Reading an antibody interface with a bacterial N-acetyltransferase

The target is a bacterial ribosomal-protein-alanine N-acetyltransferase. Its site combines a helical patch with neighbouring strands and loops, where aromatic side chains lie among charged ones.

Target sequence: MDKKSFATIRKFKTEDINKILEIEEQAFPKTAYSKQTFLNYGTSLPDTFIVMETGDDIVGYIIFDRGGHIHSTAVKRTYRMKGFGRILFMHAVKCVGEKLWLEVRSKNSGAIAFYKKLGMKITGKIPNYYGKDDALIMEISHKYYH

The binder is an antibody Fv, which starts as: VH: QVQLQESGPGLVKPSETLSLTCTVSGFSVSKAMFHWVRQAPGKGLEWLGVIFSNGDTTYNTPFTSRLTISVDTSKNQFSLKLSSVTAADTAVYYCARDEYRVIDHWGQGTLVTVSS VL: EIVLTQSPDFQSVTPKEKVTITCRASQSVQRFLHWYQQKPDQSPKLLIKHISILDSGIPSRFSGSGSGTDFTLTINSLEAEDAATYYCQQGFGYRSTFGQGTKLEIK

Modelled complex:
């Protein structure tokens, strides 16, 4: 059964935490957010910590703010390359007024390629943001998804 | 270059509404987030609130019933209204730009005194 | 509310000495911790953004470090013009906060 047809978007709940941590460790094994970090996002950005679920499984998440900053996003490995990341981004684009933007490690070619597929463009660089690695600033305007 | 300038009455009577305008030049008010921050004489910085690029606002908790931040895109300005003022609201008021989650430009500040 | 607590509140320092100012957050603020300098009768000025990145034009004697909840501003070889009040600020949540400030004076 193709579960993409039944996936839904909702706000984060504390009961999601263990499944979110599983996704996080798959996506960011060296730099994964802690349990407490996700709980802090749940209280600080409750309206813009968004989870996608299908059945009882968590497909992925996106954490953003109303200024358009994406703080973190990931899709569970088994659900990647099926359009779920695009759905999460489209939701975030609808919630912000001007643009959606993020920082990404300049050496993370996989993530950069993924964001380019979503229509994001590199618009800047912050030297040494990650210590020995630069951050690229990537942006997508609201009108791209209009 | 980006410049922010606060303007408004320097003297406000108790129980009235404090009203300030921030005029932004060199940058569009619709392209970033903008803050109001105040500083009572001899005291530290107190964050009042922010207007996001989508027009939403968030206020510091003690001010939620008295504070309104709004934007006028045709004049490239945003504004502050603080109702029911007391002497405790006497402060220098700053407007500030936030780009990429960093407050990077500040206005010169304007002193507002609340006195009979 | 995320509370930022600076230490010390006040410090009198001899020129050319190393100065450290700490900022502790009541919860993790990730990389959204910034430092501002405010000289008497002036607006605050951004010094350091995202923990450790100097803003354009800021002298290299200033540095920032830390992570999560514990952050430090360091001034190596203090100059007379560094006499000012220093604030940390967090932009992690919807509601920003400032530390109470640290006033530096020159002996």

Numbering is sequential along each chain. Binder residues carry a VH or VL prefix, and all others belong to the target. The structures and every effect on binding described here come from computation, with no experiment behind them.

At the start, VH faces target R66 and G67, the stretch from C95 to W101, and E139. VL covers the region from N40 to T48, along with H69, H71 and Y129. Each step mutates the incumbent, the best design so far, and is compared with it.

Step 1, VL Y94->N in CDR-L3, is predicted to weaken binding. The tyrosine lies against target L45, P46, D65 and R66 and hydrogen-bonds to T48. Asparagine is too short to cover that surface, which may matter in this setting, but the variant cannot be placed reliably on the target.

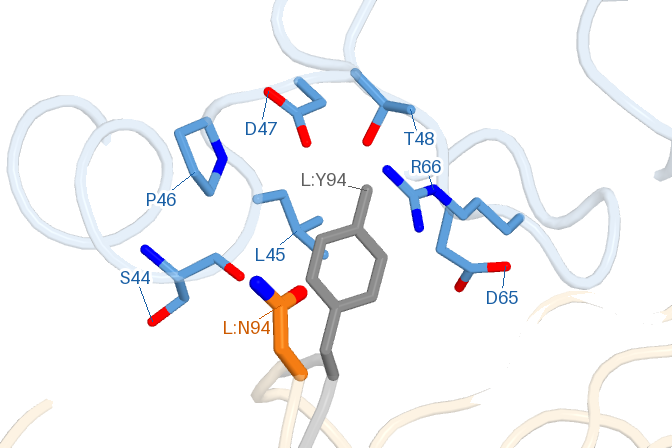
VL Y94->N is overlaid on the earlier pose, with the old side chain gray, the new one orange and target residues, including L45, P46 and T48, blue. Throughout, dashed lines are the polar contacts of just the one model drawn; some don't hold up in repeat predictions, and the text doesn't count them.

Step 2 combines VL F92->L with VL Y94->W, and predicted affinity decreases. In the incumbent, VL F92 rests on target N40, Y41 and S44, so both aromatic contacts of CDR-L3 change together. Keeping these positions hydrophobic is apparently not enough. With no trustworthy model of the complex, the loss cannot be assigned to either one.

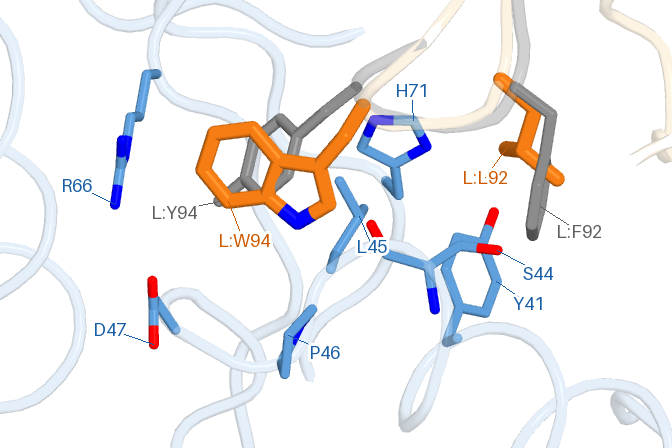
VL F92->L and VL Y94->W are overlaid on the earlier pose near target Y41, S44, P46 and R66.

In step 3, VH R101->M and VL Y94->H together are predicted to weaken binding. The CDR-H3 arginine forms a salt bridge with target D65 and leans on H69 and W101. Methionine cannot supply that charge, while histidine offers a smaller ring than tyrosine. Where the new side chains would sit is uncertain.

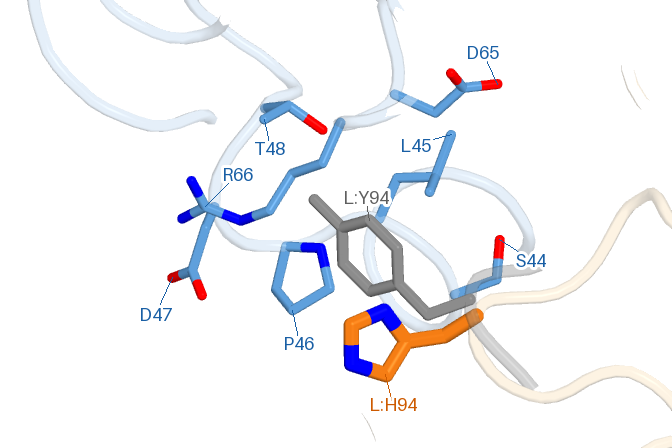
VL Y94->H is shown with target L45, P46, T48, D65 and R66.

Step 4 pairs VH Y100->F with VL Y94->L, and predicted affinity falls. VH Y100, in CDR-H3, contacts target W101 and I137 and hydrogen-bonds to E139. Each mutation removes a tyrosine hydroxyl, a plausible cost, although no dependable docking geometry is available to confirm it. The starting design remains the incumbent.

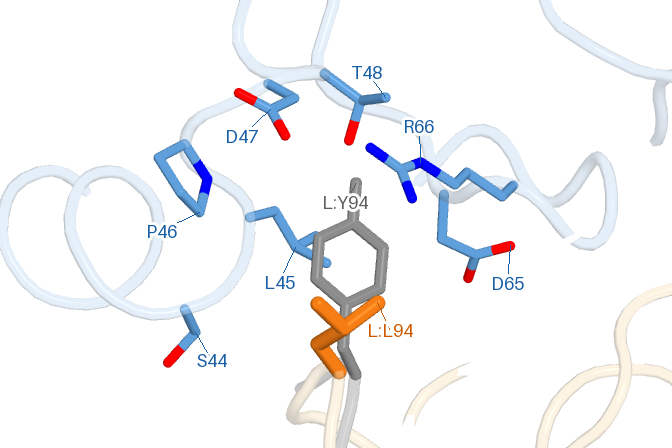
VL Y94->L is superposed on the earlier pose beside target L45, P46, T48 and R66.

Step 5, VL Q30->E in CDR-L1, is predicted to strengthen binding. The glutamine only grazes target Y33, T37 and Y41, whereas glutamate settles against T37 and hydrogen-bonds to it. The two side chains are nearly the same size, so the gain probably reflects the carboxylate being a better acceptor for the threonine hydroxyl. This mutation is carried forward.

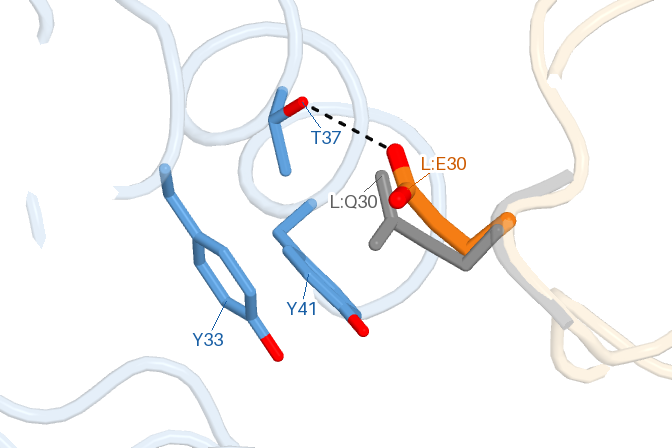
VL Q30->E is shown with target Y33, T37 and Y41.

With VH T57->E and VL E30->H in step 6, predicted affinity decreases sharply. Histidine replaces the carboxylate that engages target T37, and a new charge enters CDR-H2 at a position that scarcely reaches R66. The variant has no reliable placement, and either mutation could be responsible. Neither is kept.

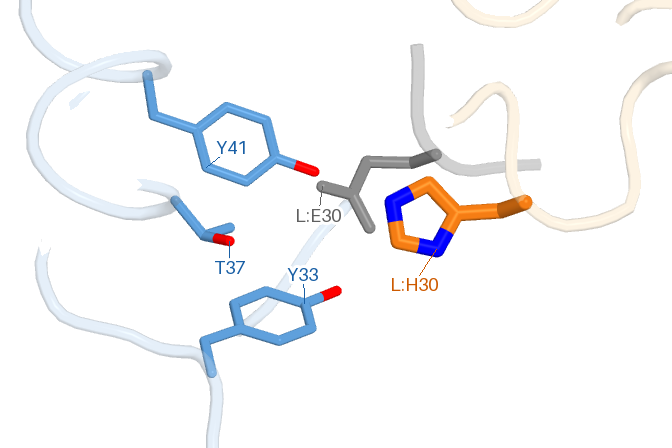
VL E30->H appears beside target Y33, T37 and Y41.

Step 7 makes VH M33->Q and VH R101->S, a pair predicted to strengthen binding greatly. In CDR-H1, glutamine sits against target G67 just as methionine does. In CDR-H3, serine gives up the salt bridge to D65 and only brushes D65, H69 and W101. The gains lie elsewhere: VH K31 meets E98, VH S53 hydrogen-bonds to the E98 backbone, and VH N54 contacts G97. Meanwhile VH Y100 loses I137, VL E30 loses its bond to T37, and VL Y94 leaves D65. Removing the bulky arginine may let VH seat better against G97 and E98, but the two mutations are not tested apart. Both enter the incumbent.

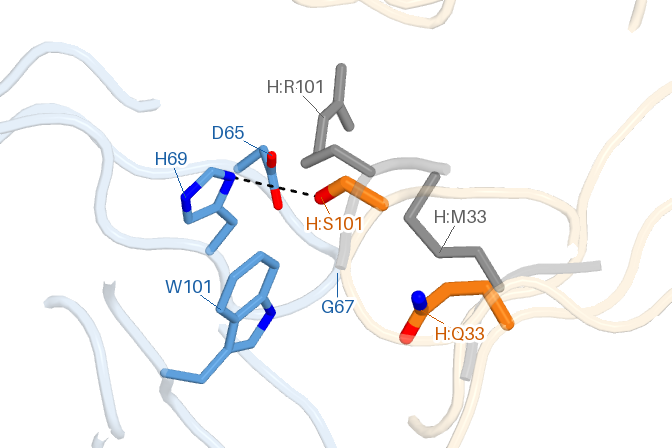
VH M33->Q and VH R101->S are shown with target D65, G67, H69 and W101.

Step 8 brings VH F52->Y together with VL Y94->N, and predicted affinity increases. The CDR-H2 ring keeps its place on target R66 and G67. VL Y94, which by now touches L45, P46 and D47 and hydrogen-bonds to D47, gives way to an asparagine whose backbone bonds to that of S44. VH D56 gains packing and a salt bridge with R66, and VL E30 recovers its bond to T37, while hydrogen bonds from VL Q27 to S44 and VL R31 to Y129 disappear. Both mutations are retained. The same asparagine is unfavourable in step 1, so either its effect depends on the surrounding sequence or its partner here outweighs the cost.

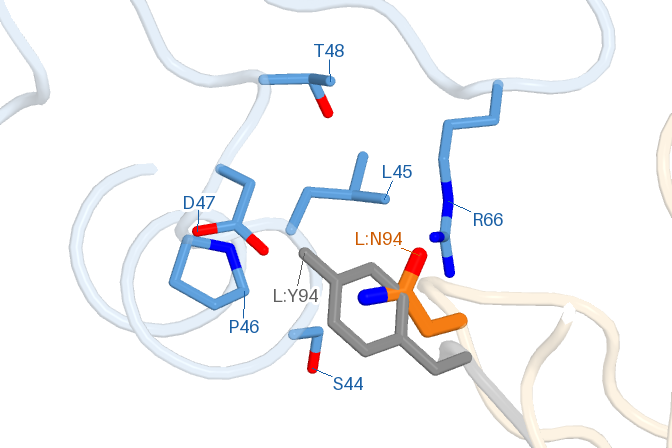
VL Y94->N is shown with target S44, L45, P46 and D47.

Step 9, VL S28->D, leaves predicted affinity essentially unchanged. Serine and aspartate alike only skim target N40 from CDR-L1, so the added charge seems to have no close partner. A contact between VL H50 and Y129 appears without evident benefit, and the incumbent stands.

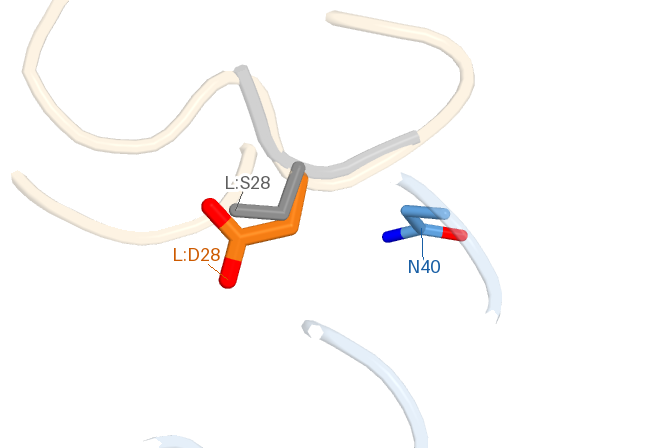
VL S28->D is drawn beside target N40.

Step 10 is the reversion VH Y52->F, which is predicted to weaken binding. Either ring lies on target R66 and G67, but with phenylalanine VH K31 loses E98, VL I53 loses Y129, and the VL N94 backbone bond to S44 goes, although VL H50 picks up Y129. This single mutation isolates a benefit from the tyrosine hydroxyl. No direct hydrogen bond to the target accounts for it, so it may act through the way the whole Fv sits. Tyrosine stays.

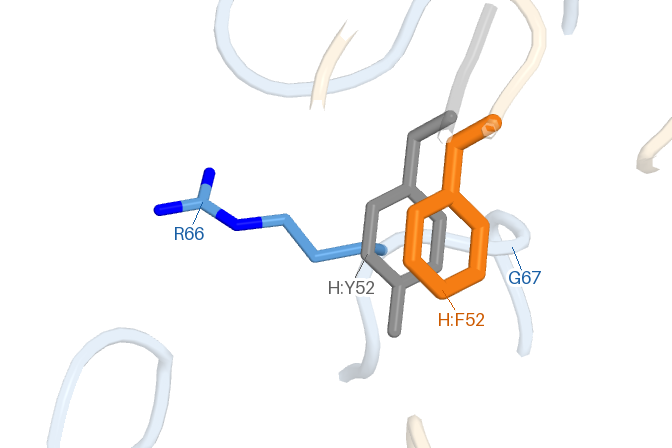
VH Y52->F is shown with target R66 and G67.

In step 11, VH T57->E and VL R31->I bring a large decrease in predicted affinity. The CDR-L1 arginine lies against target Y129, and a short, branched isoleucine may be a poor substitute beside that ring. No convincing complex emerges, however. VH T57->E also features in the steep loss of step 6, which makes it suspect without proving it the cause.

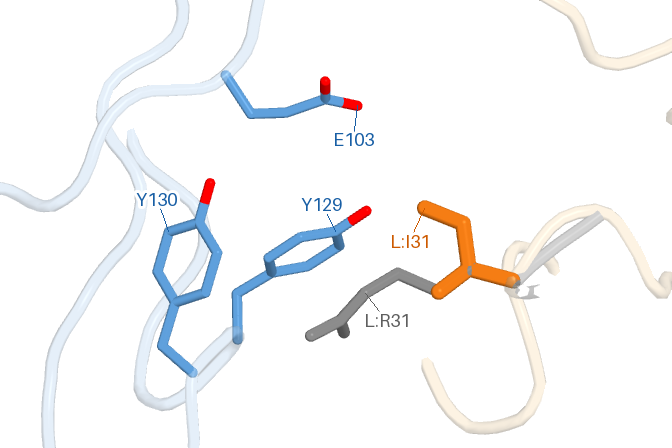
VL R31->I is overlaid on the earlier pose near target E103, Y129 and Y130.

Step 12, VL Q27->T with VL F32->E, is predicted to weaken binding. Threonine gains a hydrogen bond to target N40, which glutamine hardly reaches, and VL R31 gains one to Y129. But VL F32 rests against H69 and H71, and glutamate makes only glancing contact there. The likeliest reading is that the new polar bonds do not repay the lost aromatic packing.

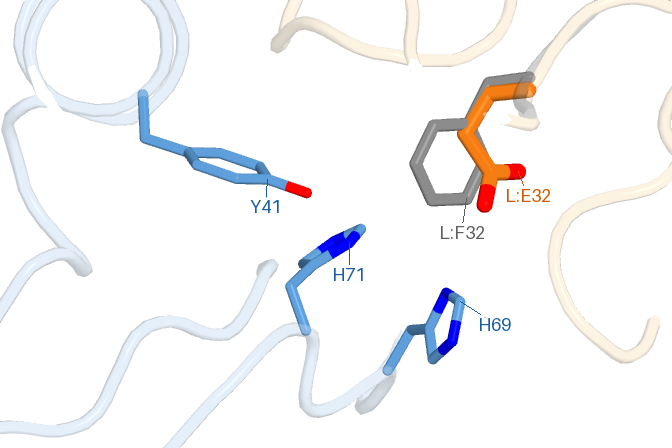
VL F32->E appears with target Y41, H69 and H71.

After VH D56->E in step 13, predicted affinity is about the same. Both acids lie against target R66 and form a salt bridge with it, suggesting that the flexible arginine accommodates an extra methylene in CDR-H2. VL H50 again gains contact with Y129, and the incumbent keeps its aspartate.

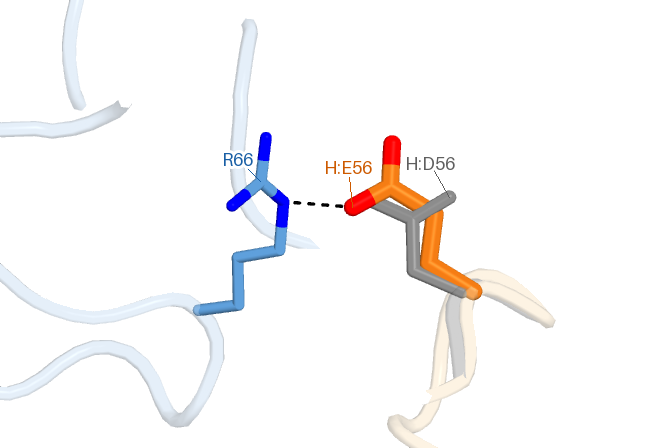
VH D56->E is shown beside target R66.

Step 14 combines VH Y52->E and VH S101->N and is predicted to weaken binding severely. Glutamate forms a salt bridge with target R66 and a hydrogen bond to the G97 backbone. Asparagine keeps the W101 contact that serine makes in the incumbent and adds a bond to D65, while VL F92 reaches H71. Against these gains, the glutamate loses the ring's contact with G67 and sits close to the like charge of E98. VH K31 also loses E98, VH N54 its bond to the C95 backbone, and VH D56 its packing on R66. Repulsion and a disturbed CDR-H2 could explain the result, though the asparagine may contribute.

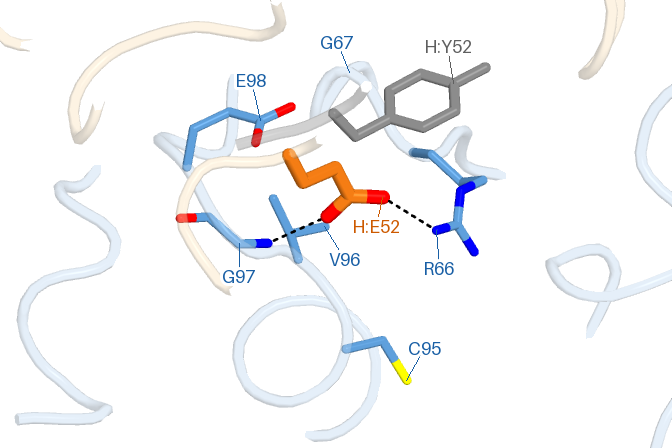
VH Y52->E is shown with target R66, G67, C95, G97 and E98.

With VH Y100->F and VL F32->I in step 15, predicted affinity drops steeply. In the incumbent, VH Y100 contacts target K99, W101 and E139 and hydrogen-bonds to K99 and E139. Phenylalanine still touches W101 and E139 but makes neither bond, and isoleucine scarcely reaches the H69 and H71 surface that VL F32 covers. The Fv shifts, separating VH D56 from R66 and breaking the VL E30 bond to T37. Two anchors seem to be loosened at once, in unknown proportion.

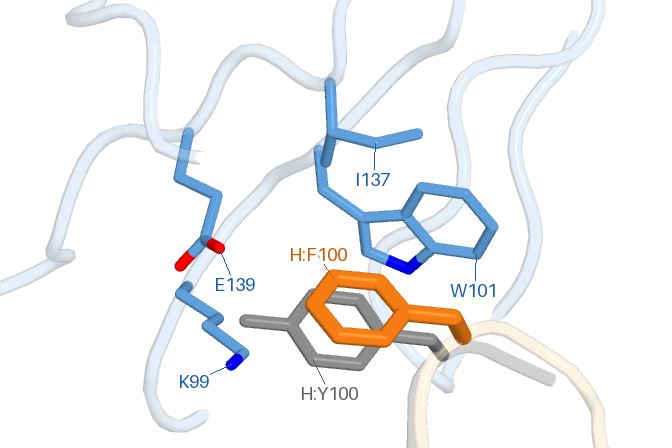
VH Y100->F is drawn with target K99, W101, I137 and E139.

Step 16, VH T58->V in CDR-H2, has little effect on predicted affinity. Threonine hydrogen-bonds to target R66, whereas the similarly shaped valine makes no lasting target contact. That bond appears dispensable, perhaps because VH Y52 and VH D56 already engage the arginine. The incumbent is retained.

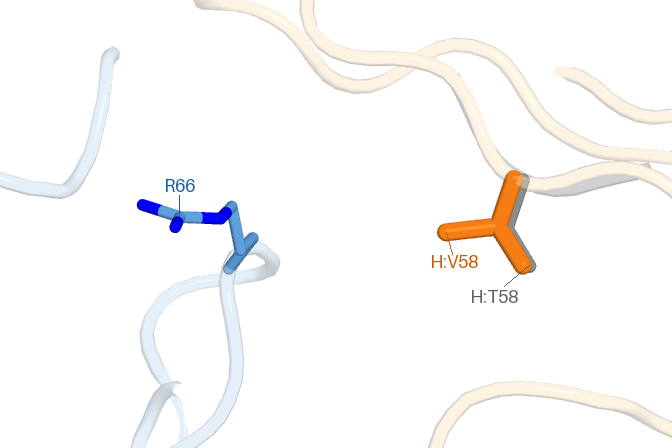
VH T58->V is shown beside target R66.

The best design of the series is the one from step 8, with predicted affinity far above that of the start. It carries VH M33->Q, VH F52->Y, VH R101->S, VL Q30->E and VL Y94->N, and its interface is modelled with confidence.

Final sequence: VH: QVQLQESGPGLVKPSETLSLTCTVSGFSVSKAQFHWVRQAPGKGLEWLGVIYSNGDTTYNTPFTSRLTISVDTSKNQFSLKLSSVTAADTAVYYCARDEYSVIDHWGQGTLVTVSS VL: EIVLTQSPDFQSVTPKEKVTITCRASQSVERFLHWYQQKPDQSPKLLIKHISILDSGIPSRFSGSGSGTDFTLTINSLEAEDAATYYCQQGFGNRSTFGQGTKLEIK

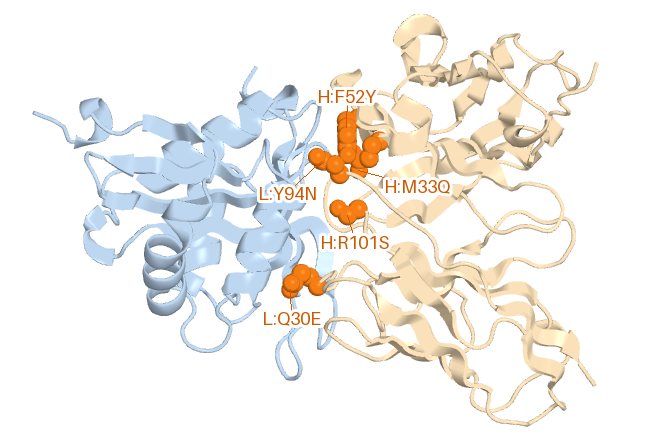
The whole final complex is shown with the target pale blue, the binder pale orange and the side chains that differ from the start as orange spheres.

For this target, the predictions favor aromatic contacts surrounded by well-placed polar groups. The clearest preferences, each isolated by a single mutation, are VH Y52 against R66 and G67, and VL E30 beside T37. Paired mutations support keeping VH Y100 at K99, W101 and E139, VL F32 on H69 and H71, VL F92 on N40, Y41 and S44, and VL R31 on Y129. Either acid at VH 56 suits R66, while VH S53 and VH N54 bond to the target backbone at E98 and C95. A small serine at VH 101 is favored together with VH Q33, and VL N94 is supported only in the company of the other retained mutations.

The predictions argue against trading the rings at VH 52 or VL 32 for acids, and suggest caution over glutamate at VH 57 or removing the VH Y100 hydroxyl. The changes tried at VL 28 and VH 58 make little difference. An added hydrogen bond or salt bridge is no guarantee of higher predicted affinity here, especially when it comes at the expense of aromatic packing or puts a negative charge beside target E98.